The target was a bacterial host cell division inhibitor Icd-like protein, or possibly one domain of it. The binding site covered part of a helix and the loops near it.

Target sequence: MANIFCGKVTRNKTYLVSGYAVTRKGYTRSAQVTVEALSRDDAIIRATAQLCWEGLKYFKALRVLEITTPLISKLH

Starting antibody Fv: VH: QVQLVQSGAEVKKPGASVKVSCKAFGYTFTDHGIHWVRQAPGQGLEWVGWIFPEVGVTDYAQKFQGRVTMTRDTSISTAYMELSRLRSDDTAVYYCARDGDNHTHIRSLAYWGQGTMVTVSS VL: DIQMTQSPSSVSASVGDRVTIACRASQSVSNYLNWYQQRPGKAPQLLIYAASSLQSGVPSRFSGSGSGTDFTLTINSLQPEDFATYYCQQMIQIPSTFGGGTKLEIK

Predicted complex (target, then binder):
Amino acid sequence: MANIFCGKVTRNKTYLVSGYAVTRKGYTRSAQVTVEALSRDDAIIRATAQLCWEGLKYFKALRVLEITTPLISKLH
Amino acid sequence: QVQLVQSGAEVKKPGASVKVSCKAFGYTFTDHGIHWVRQAPGQGLEWVGWIFPEVGVTDYAQKFQGRVTMTRDTSISTAYMELSRLRSDDTAVYYCARDGDNHTHIRSLAYWGQGTMVTVSS
Amino acid sequence: DIQMTQSPSSVSASVGDRVTIACRASQSVSNYLNWYQQRPGKAPQLLIYAASSLQSGVPSRFSGSGSGTDFTLTINSLQPEDFATYYCQQMIQIPSTFGGGTKLEIK
């Protein structure tokens, strides 16, 4: 039950997650992915899953930056 | 030799739950995603969801959200799919499948278990 | 979700024929398109991955082509063991989705 996704999509939380991962041939390379997530910790989990889907493993997150643009006025 | 061996057939009543296992052999279990695909009698293939065993992250097709849970036990190289509140239209063969070996091959289901028949009847 | 449409839903052909099966995606899947063969009573088997790459152990009479939204599986010189149902699948995004299948009947 604690694992039920309960966050409301009333706000956009976009995270840029950066770090490094290992290719299937054993090379370490930098990796970066932008994900929509509920929190910093959730963003690392989503980024790890995305990179695994793409064939990169052992991802180590080094930086998680929330990307937001202040809403000042909206005309279009 | 990659091999996926699934648990045996199940007969269940509506409202019950079923848990199917998929034991992996011949590769490092935590290096590859495990997908679950089902096929109702006489019907096509339907993707249910997947799990990446290293971290345990999952994603499910929308129609199963809230009724399916995918887990794993890395100590015995086994993935599980549990489907709850069973209905007669959940009657199907359930397959586990592993993704491919490298780069673009990873975006395929290269190795399949033998399938597990789940029959839901009153 | 990406819809995968296969055509035809069934086809009858003779041994030795050339058969083509089409798969259309509702939006681009790049080359993340796979083909599977399923013989009656058996699990599916991967034939083609990345649109045109032949899976290890698959006879060379099978080939795949296309990119983006339109894909084709071709069987040259149809053999009796090719009697099966064929599925396309996109794996560009979650959820992955399959085509409805094409049943190949010999004769």
């Amino acid at each position: 039950m604690a694992n039920i996704f309960c966050g409301k999509v009333t706000r956009n939380k976009t995270y840029l997650v950066s770090g490094y991962a290992v290719t299937r041939k054993g090379y370490t390379r930098s990796a970066q992915v932008t994900v929509e997530a509920l929190s910093r910790d959730d963003a690392i989990i989503r980024a790890t899953a995305q990179l695994c889907w793409e064939g990169l493993k052992y991802f180590k997150a080094l930086r998680v930056l929330e990307i937001t643009t202040p809403l000042i006025s909206k005309l279009h | 030799q990659v091999q996926l061996v699934q648990s045996g057939a199940e007969v269940k009543k509506p409202g019950a739950s079923v848990k199917v296992s998929c034991k992996a052999f011949g590769y490092t279990f935590t290096d590859h995603g495990i997908h679950w695909v089902r096929q109702a009698p006489g019907q096509g293939l339907e993707w249910v969801g997947w799990i990446f065993p290293e971290v345990g992250v999952t994603d499910y097709a929308q129609k199963f959200q809230g009724r399916v849970t995918m887990t794993r036990d890395t100590s015995i190289s086994t993935a599980y799919m549990e489907l709850s509140r069973l209905r007669s239209d959940d009657t199907a063969v359930y397959y586990c499948a592993r993704d491919g070996d490298n780069h673009t091959h990873i975006r395929s289901l290269a190795y399949w278990g033998q399938g597990t028949m789940v029959t839901v009847s009153s | 979700d990406i819809q995968m449409t296969q055509s035809p839903s069934s086809v009858s052909a003779s041994v030795g024929d050339r058969v083509t099966i089409a798969c259309r995606a509702s939006q681009s899947v790049s080359n993340y398109l796979n083909w599977y063969q399923q013989r009656p009573g058996k699990a599916p088997q991967l034939l083609i991955y990345a649109a045109s790459s032949l899976q290890s152990g698959v006879p060379s009479r099978f080939s795949g082509s296309g990119s983006g939204t339109d894909f084709t599986l071709t069987i040259n010189s149809l053999q009796p063991e090719d009697f099966a149902t064929y599925y396309c699948q996109q794996m560009i995004q979650i959820p992955s989705t399959f085509g409805g299948g094409t049943k190949l009947e010999i004769k």

All structures and all effects on binding were computed, not measured. Residues were numbered sequentially along each chain, and each variant was made from and compared with the template, the best design so far.

At the start, target W53 on the helix was surrounded by VH H35, W50 and R107 and by VL M91 and I94. CDR-H2 lay along the same helix, while CDR-H1 reached target loop residues R24, K57 and Y58.

## Variant 1: VH R107Y

The CDR-H3 swap VH R107Y was predicted to be deleterious. Arginine had rested against target W53, whereas the tyrosine variant could not be placed reliably on the target. A rigid ring may have been a poor substitute for a long, flexible, charged side chain beside tryptophan.

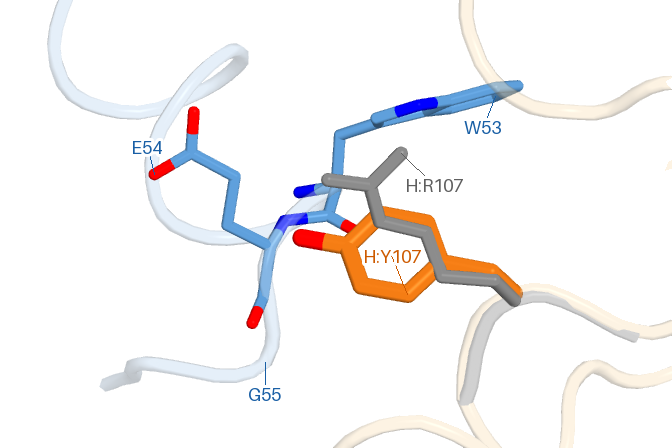
VH R107Y overlaid on the earlier pose near target W53, E54 and G55, with the old side chain gray, the new one orange and target residues blue. Each close-up shows one of several predicted models, with close polar atoms joined by dashes; the text follows the consensus of the predictions, so the two can differ.

## Variant 2: VH D101Q and VL I94F

Together, VH D101Q in CDR-H3 and VL I94F in CDR-L3 were predicted to be damaging. The aspartate had made no lasting target contact, while the isoleucine had touched target W53. The modelled binding arrangement was uncertain, and neither swap could be blamed individually.

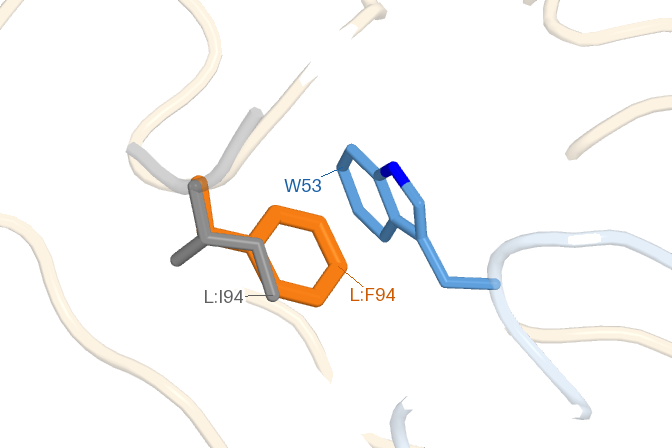
VL I94F overlaid on the earlier pose beside target W53.

## Variant 3: VL I94Y

VL I94Y, made alone, was predicted to be deleterious. A larger aromatic side chain replaced the isoleucine against target W53, and no dependable pose emerged. Crowding near the tryptophan was a possible cause.

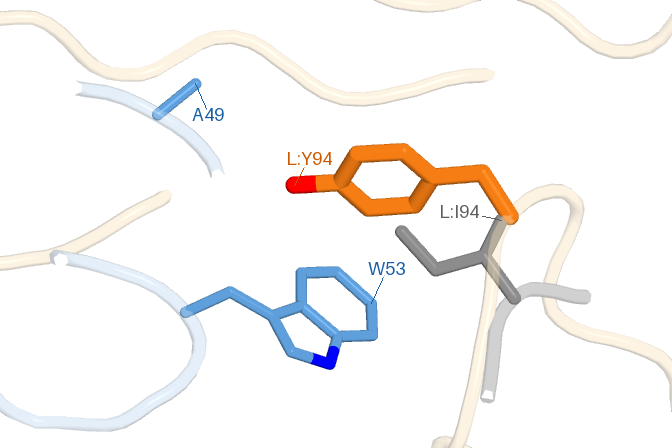
VL I94Y with target A49 and W53.

## Variant 4: VH D31T

In CDR-H1, VH D31T was predicted to be damaging. Aspartate had formed a salt bridge with target K57 and hydrogen bonds to target Y58 and, through its backbone, target R24. The variant's placement was unresolved, but uncharged threonine could not have kept the salt bridge, which may explain the cost.

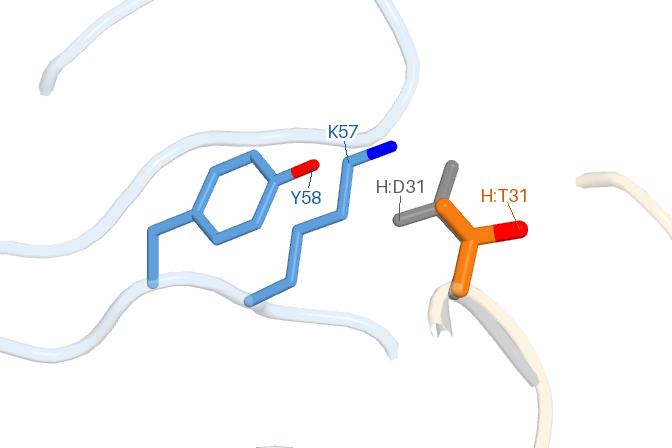
VH D31T overlaid on the earlier pose near target K57 and Y58.

## Variant 5: VH H103D

The swap VH H103D in CDR-H3 was predicted to be strongly beneficial. Histidine had not engaged the target consistently, but aspartate formed a salt bridge with target K25. Packing along the helix also grew: VH W50 reached target A49, VH V57 reached target T48, and VL S96 met target W53. An acid facing the basic target loop probably helped anchor CDR-H3. This variant became the template.

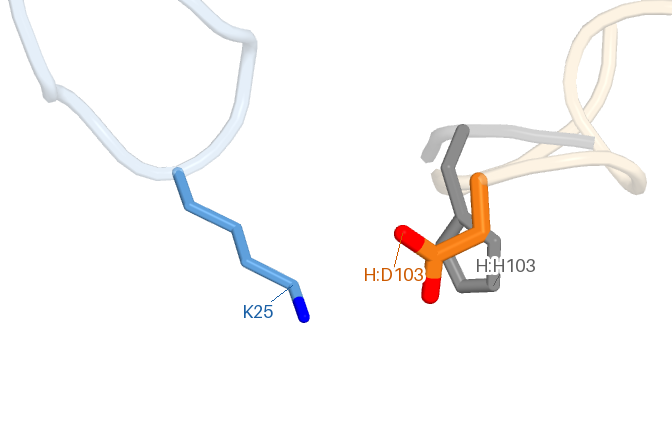
VH H103D with target K25.

## Variant 6: VL I94P

In CDR-L3, VL I94P was predicted to be advantageous. Proline lay against target W53 as isoleucine had, and the backbone of nearby VL I92 gained a hydrogen bond to that tryptophan. Because proline restricts the main chain, it may have held the loop in a suitable shape. The swap was carried forward with VH H103D.

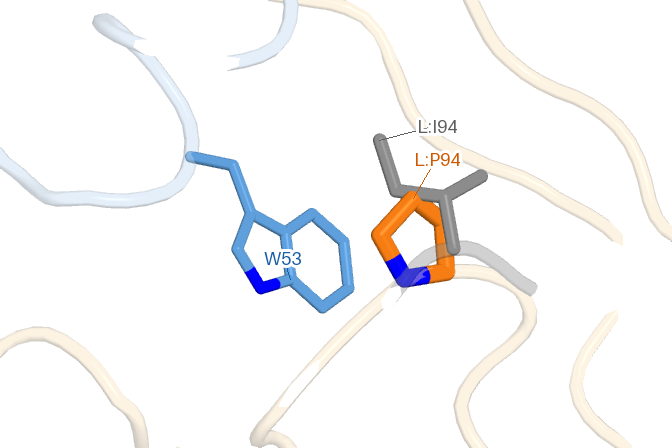
VL I94P beside target W53.

## Variant 7: VH F52D and N102P

Combining VH F52D in CDR-H2 with VH N102P in CDR-H3 was predicted to be beneficial. Aspartate kept phenylalanine's contacts with target C52 and K57 and added a salt bridge to the lysine. Asparagine had leaned on target K25, whereas proline only grazed target W53, E54 and G55.

The Fv shifted on the target. VH E54 gained a salt bridge with target K57 and a hydrogen bond to target Y58, and VH V55 also reached the lysine. Meanwhile, VH D31 let go of target K57, and VH H32 lost its hydrogen bond to target R24. CDR-H2 had thus taken over the lysine from CDR-H1, a plausible source of the gain, although this variant could not separate the swaps. Both entered the template.

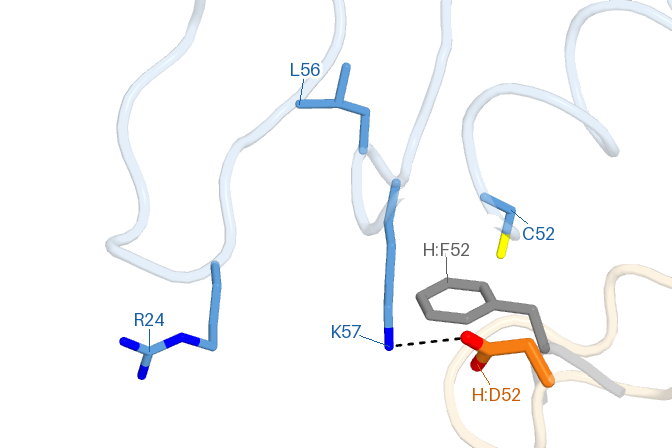
VH F52D among target R24, C52, L56 and K57.

## Variant 8: VH D52Q and E54V

The CDR-H2 pair VH D52Q and E54V was predicted to be severely damaging. Both salt bridges to target K57 disappeared, and the pose moved. Glutamine retained only the contact with target C52, and valine merely brushed target Y58, to which glutamate had hydrogen-bonded. Removing the negative charge around the lysine was the likely cause, though each swap's share was unknown.

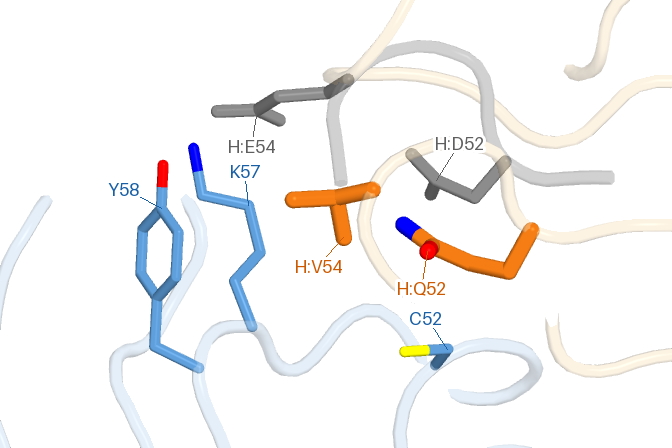
VH D52Q and E54V with target C52, K57 and Y58.

## Variant 9: VH W50R

For VH W50R in CDR-H2, the predicted effect was deleterious. Tryptophan had covered target C52 and W53. Arginine kept the latter contact and hydrogen-bonded to the backbone of target A49, but VH D59 left that alanine. VH D103 also lost the salt bridge it had by then formed with target R24. A broad aromatic face apparently suited this part of the helix better.

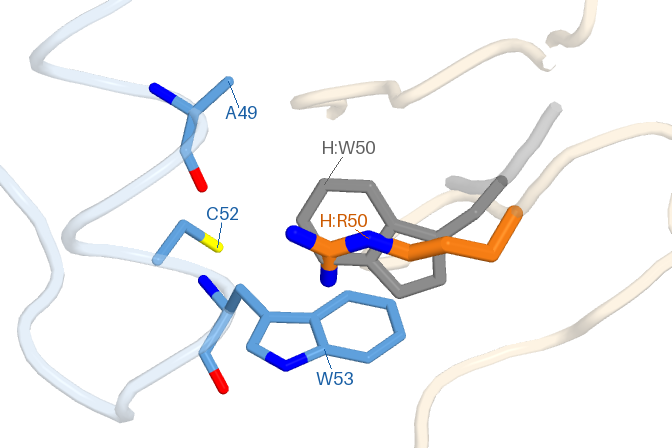
VH W50R beside target A49, C52 and W53.

## Variant 10: VL P94I

Restoring isoleucine through VL P94I was predicted to be neutral. It touched target A49 as well as W53, but that tryptophan lost its contact with VH W47 and its hydrogen bond to the VL M91 backbone. These changes may have cancelled out, and proline's earlier advantage seemed to depend on the surrounding interface. The template kept proline.

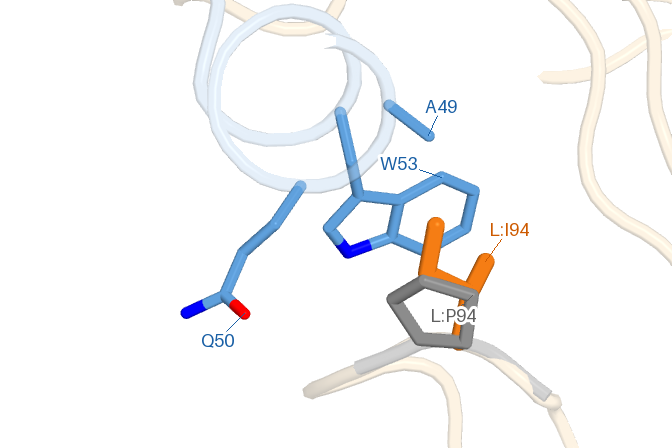
VL P94I with target A49, Q50 and W53.

## Variant 11: VH D59N and VL P94M

Made together, VH D59N in CDR-H2 and VL P94M were predicted to be strongly deleterious. Asparagine preserved the contact with target A49, and methionine stayed against target W53 while its backbone hydrogen-bonded to target Q50. However, VH W47 parted from target W53, VH D52 stopped packing against target K57, and VH E54 lost its hydrogen bond to target Y58. Other contacts formed, including a salt bridge from VH D31 to target R24, so the size of the loss was not clearly explained, nor attributable to either swap.

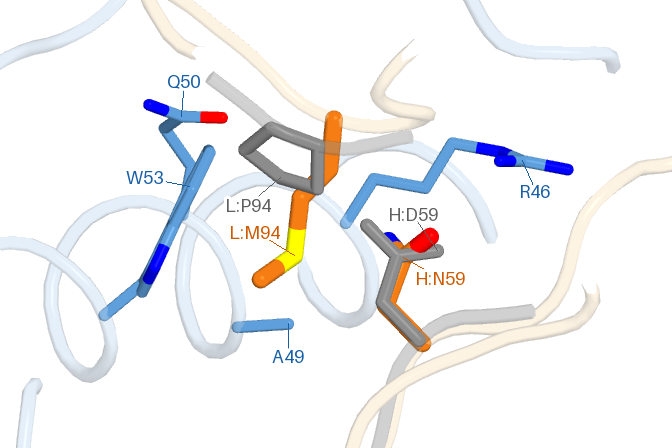
VL P94M and VH D59N with target R46, A49, Q50 and W53.

## Variant 12: VH R107Q

VH R107Q was predicted to be damaging. Glutamine preserved arginine's hydrogen bond to the backbone of target W53 but not its packing against that residue. VH D103 lost its salt bridge to target R24, while VH D59 gained one to target R46. The hydrogen bond alone appeared insufficient, perhaps because arginine's flat, cationic end suits an aromatic neighbour.

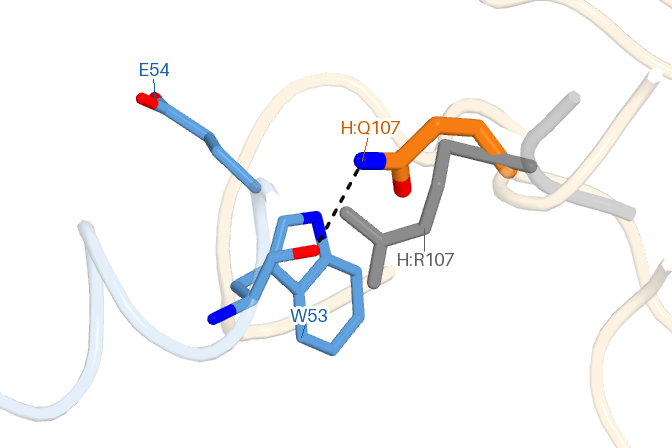
VH R107Q near target W53 and E54, with the earlier binder overlaid on the new pose.

## Variant 13: VL M91K

The predicted effect of VL M91K in CDR-L3 was severely damaging. Lysine still touched target W53, but methionine's backbone hydrogen bond to it was gone. So were the hydrogen bond from VH R107 to the same residue and the salt bridge between VH D103 and target R24. A charge in the largely nonpolar surroundings of the tryptophan may have unsettled both CDR3 loops.

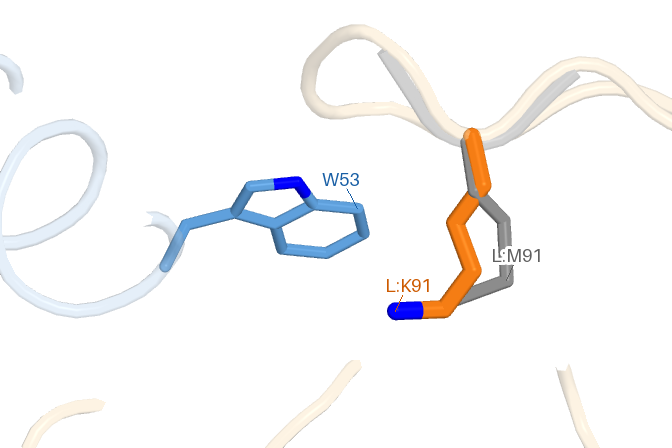
VL M91K beside target W53, with the earlier binder overlaid on the new pose.

## Variant 14: VH D52F

Returning to phenylalanine with VH D52F was predicted to be deleterious. The ring contacted target R24, C52 and K57 but offered no salt bridge. As the Fv moved, target K57 paired with VH D31 again, and VH E54 lost its polar links to target K57 and Y58. Since VH P102 remained, this comparison supported a contribution from the aspartate itself.

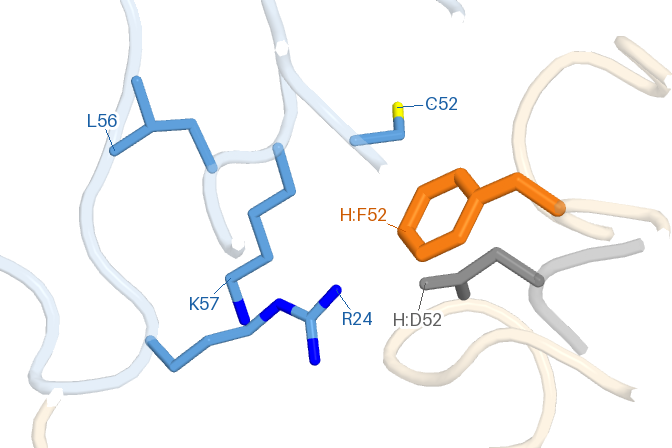
VH D52F among target R24, C52, L56 and K57.

## Variant 15: VH R107G

With VH R107G, the change was predicted to be damaging. Glycine kept neither arginine's packing nor its hydrogen bond with target W53. VH H105 picked up contacts with that tryptophan and VH T104 met target E54, but these apparently did not compensate, and CDR-H2 lost some packing against target K57 and Y58.

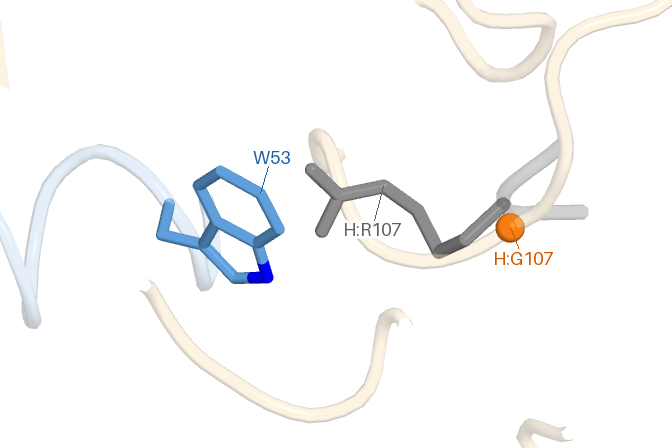
VH R107G beside target W53.

## Variant 16: VH E54Y

The CDR-H2 swap VH E54Y was predicted to be deleterious. Tyrosine still lay against target Y58 but lacked glutamate's hydrogen bond to it and the salt bridge to target K57. This suggested that the position needed polar interactions as well as packing.

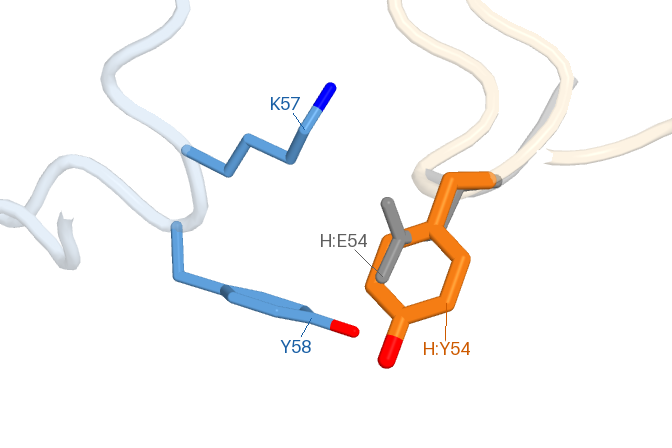
VH E54Y with target K57 and Y58.

## The final design and the target's preferences

Variant 7 was the best design overall, with far better predicted binding than the start and a confidently modelled interface. It carried VH F52D, N102P and H103D together with VL I94P.

Final sequence: VH: QVQLVQSGAEVKKPGASVKVSCKAFGYTFTDHGIHWVRQAPGQGLEWVGWIDPEVGVTDYAQKFQGRVTMTRDTSISTAYMELSRLRSDDTAVYYCARDGDPDTHIRSLAYWGQGTMVTVSS VL: DIQMTQSPSSVSASVGDRVTIACRASQSVSNYLNWYQQRPGKAPQLLIYAASSLQSGVPSRFSGSGSGTDFTLTINSLQPEDFATYYCQQMIQPPSTFGGGTKLEIK

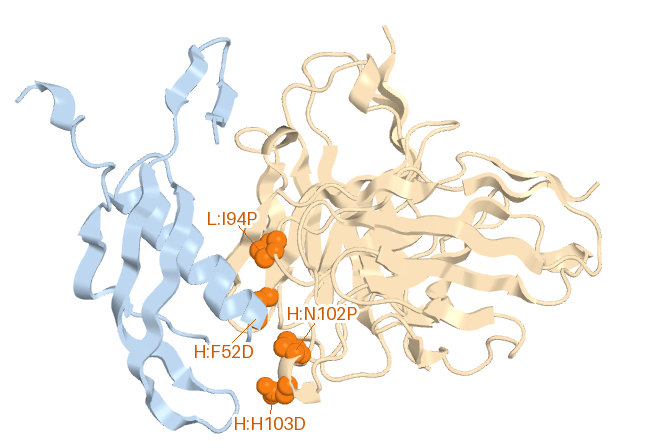
The whole final complex, with the target pale blue, the binder pale orange and side chains that differ from the start as orange spheres.

The predictions favored enclosing target W53 with VH H35, W47, W50 and R107 and VL M91 and P94, supported by hydrogen bonds from the CDR-L3 backbone. Among the residues tried, they preferred aromatic tryptophan at VH 50, arginine at VH 107 for both packing and hydrogen bonding, and uncharged methionine at VL 91. VL 94 suited a compact nonpolar residue, with proline and isoleucine about equal in the final setting.

Around that core, they favored acids facing the target's basic loops: VH D52 and E54 at target K57, with the glutamate also bonding to target Y58, and VH D103 near target R24 and K25. The separate value of VH P102 was untested. Changes to avoid, as modelled, were removing the acids at VH 52 and 54, placing a positive charge at VH 50 or VL 91, replacing VH R107, and putting an aromatic ring at VL 94.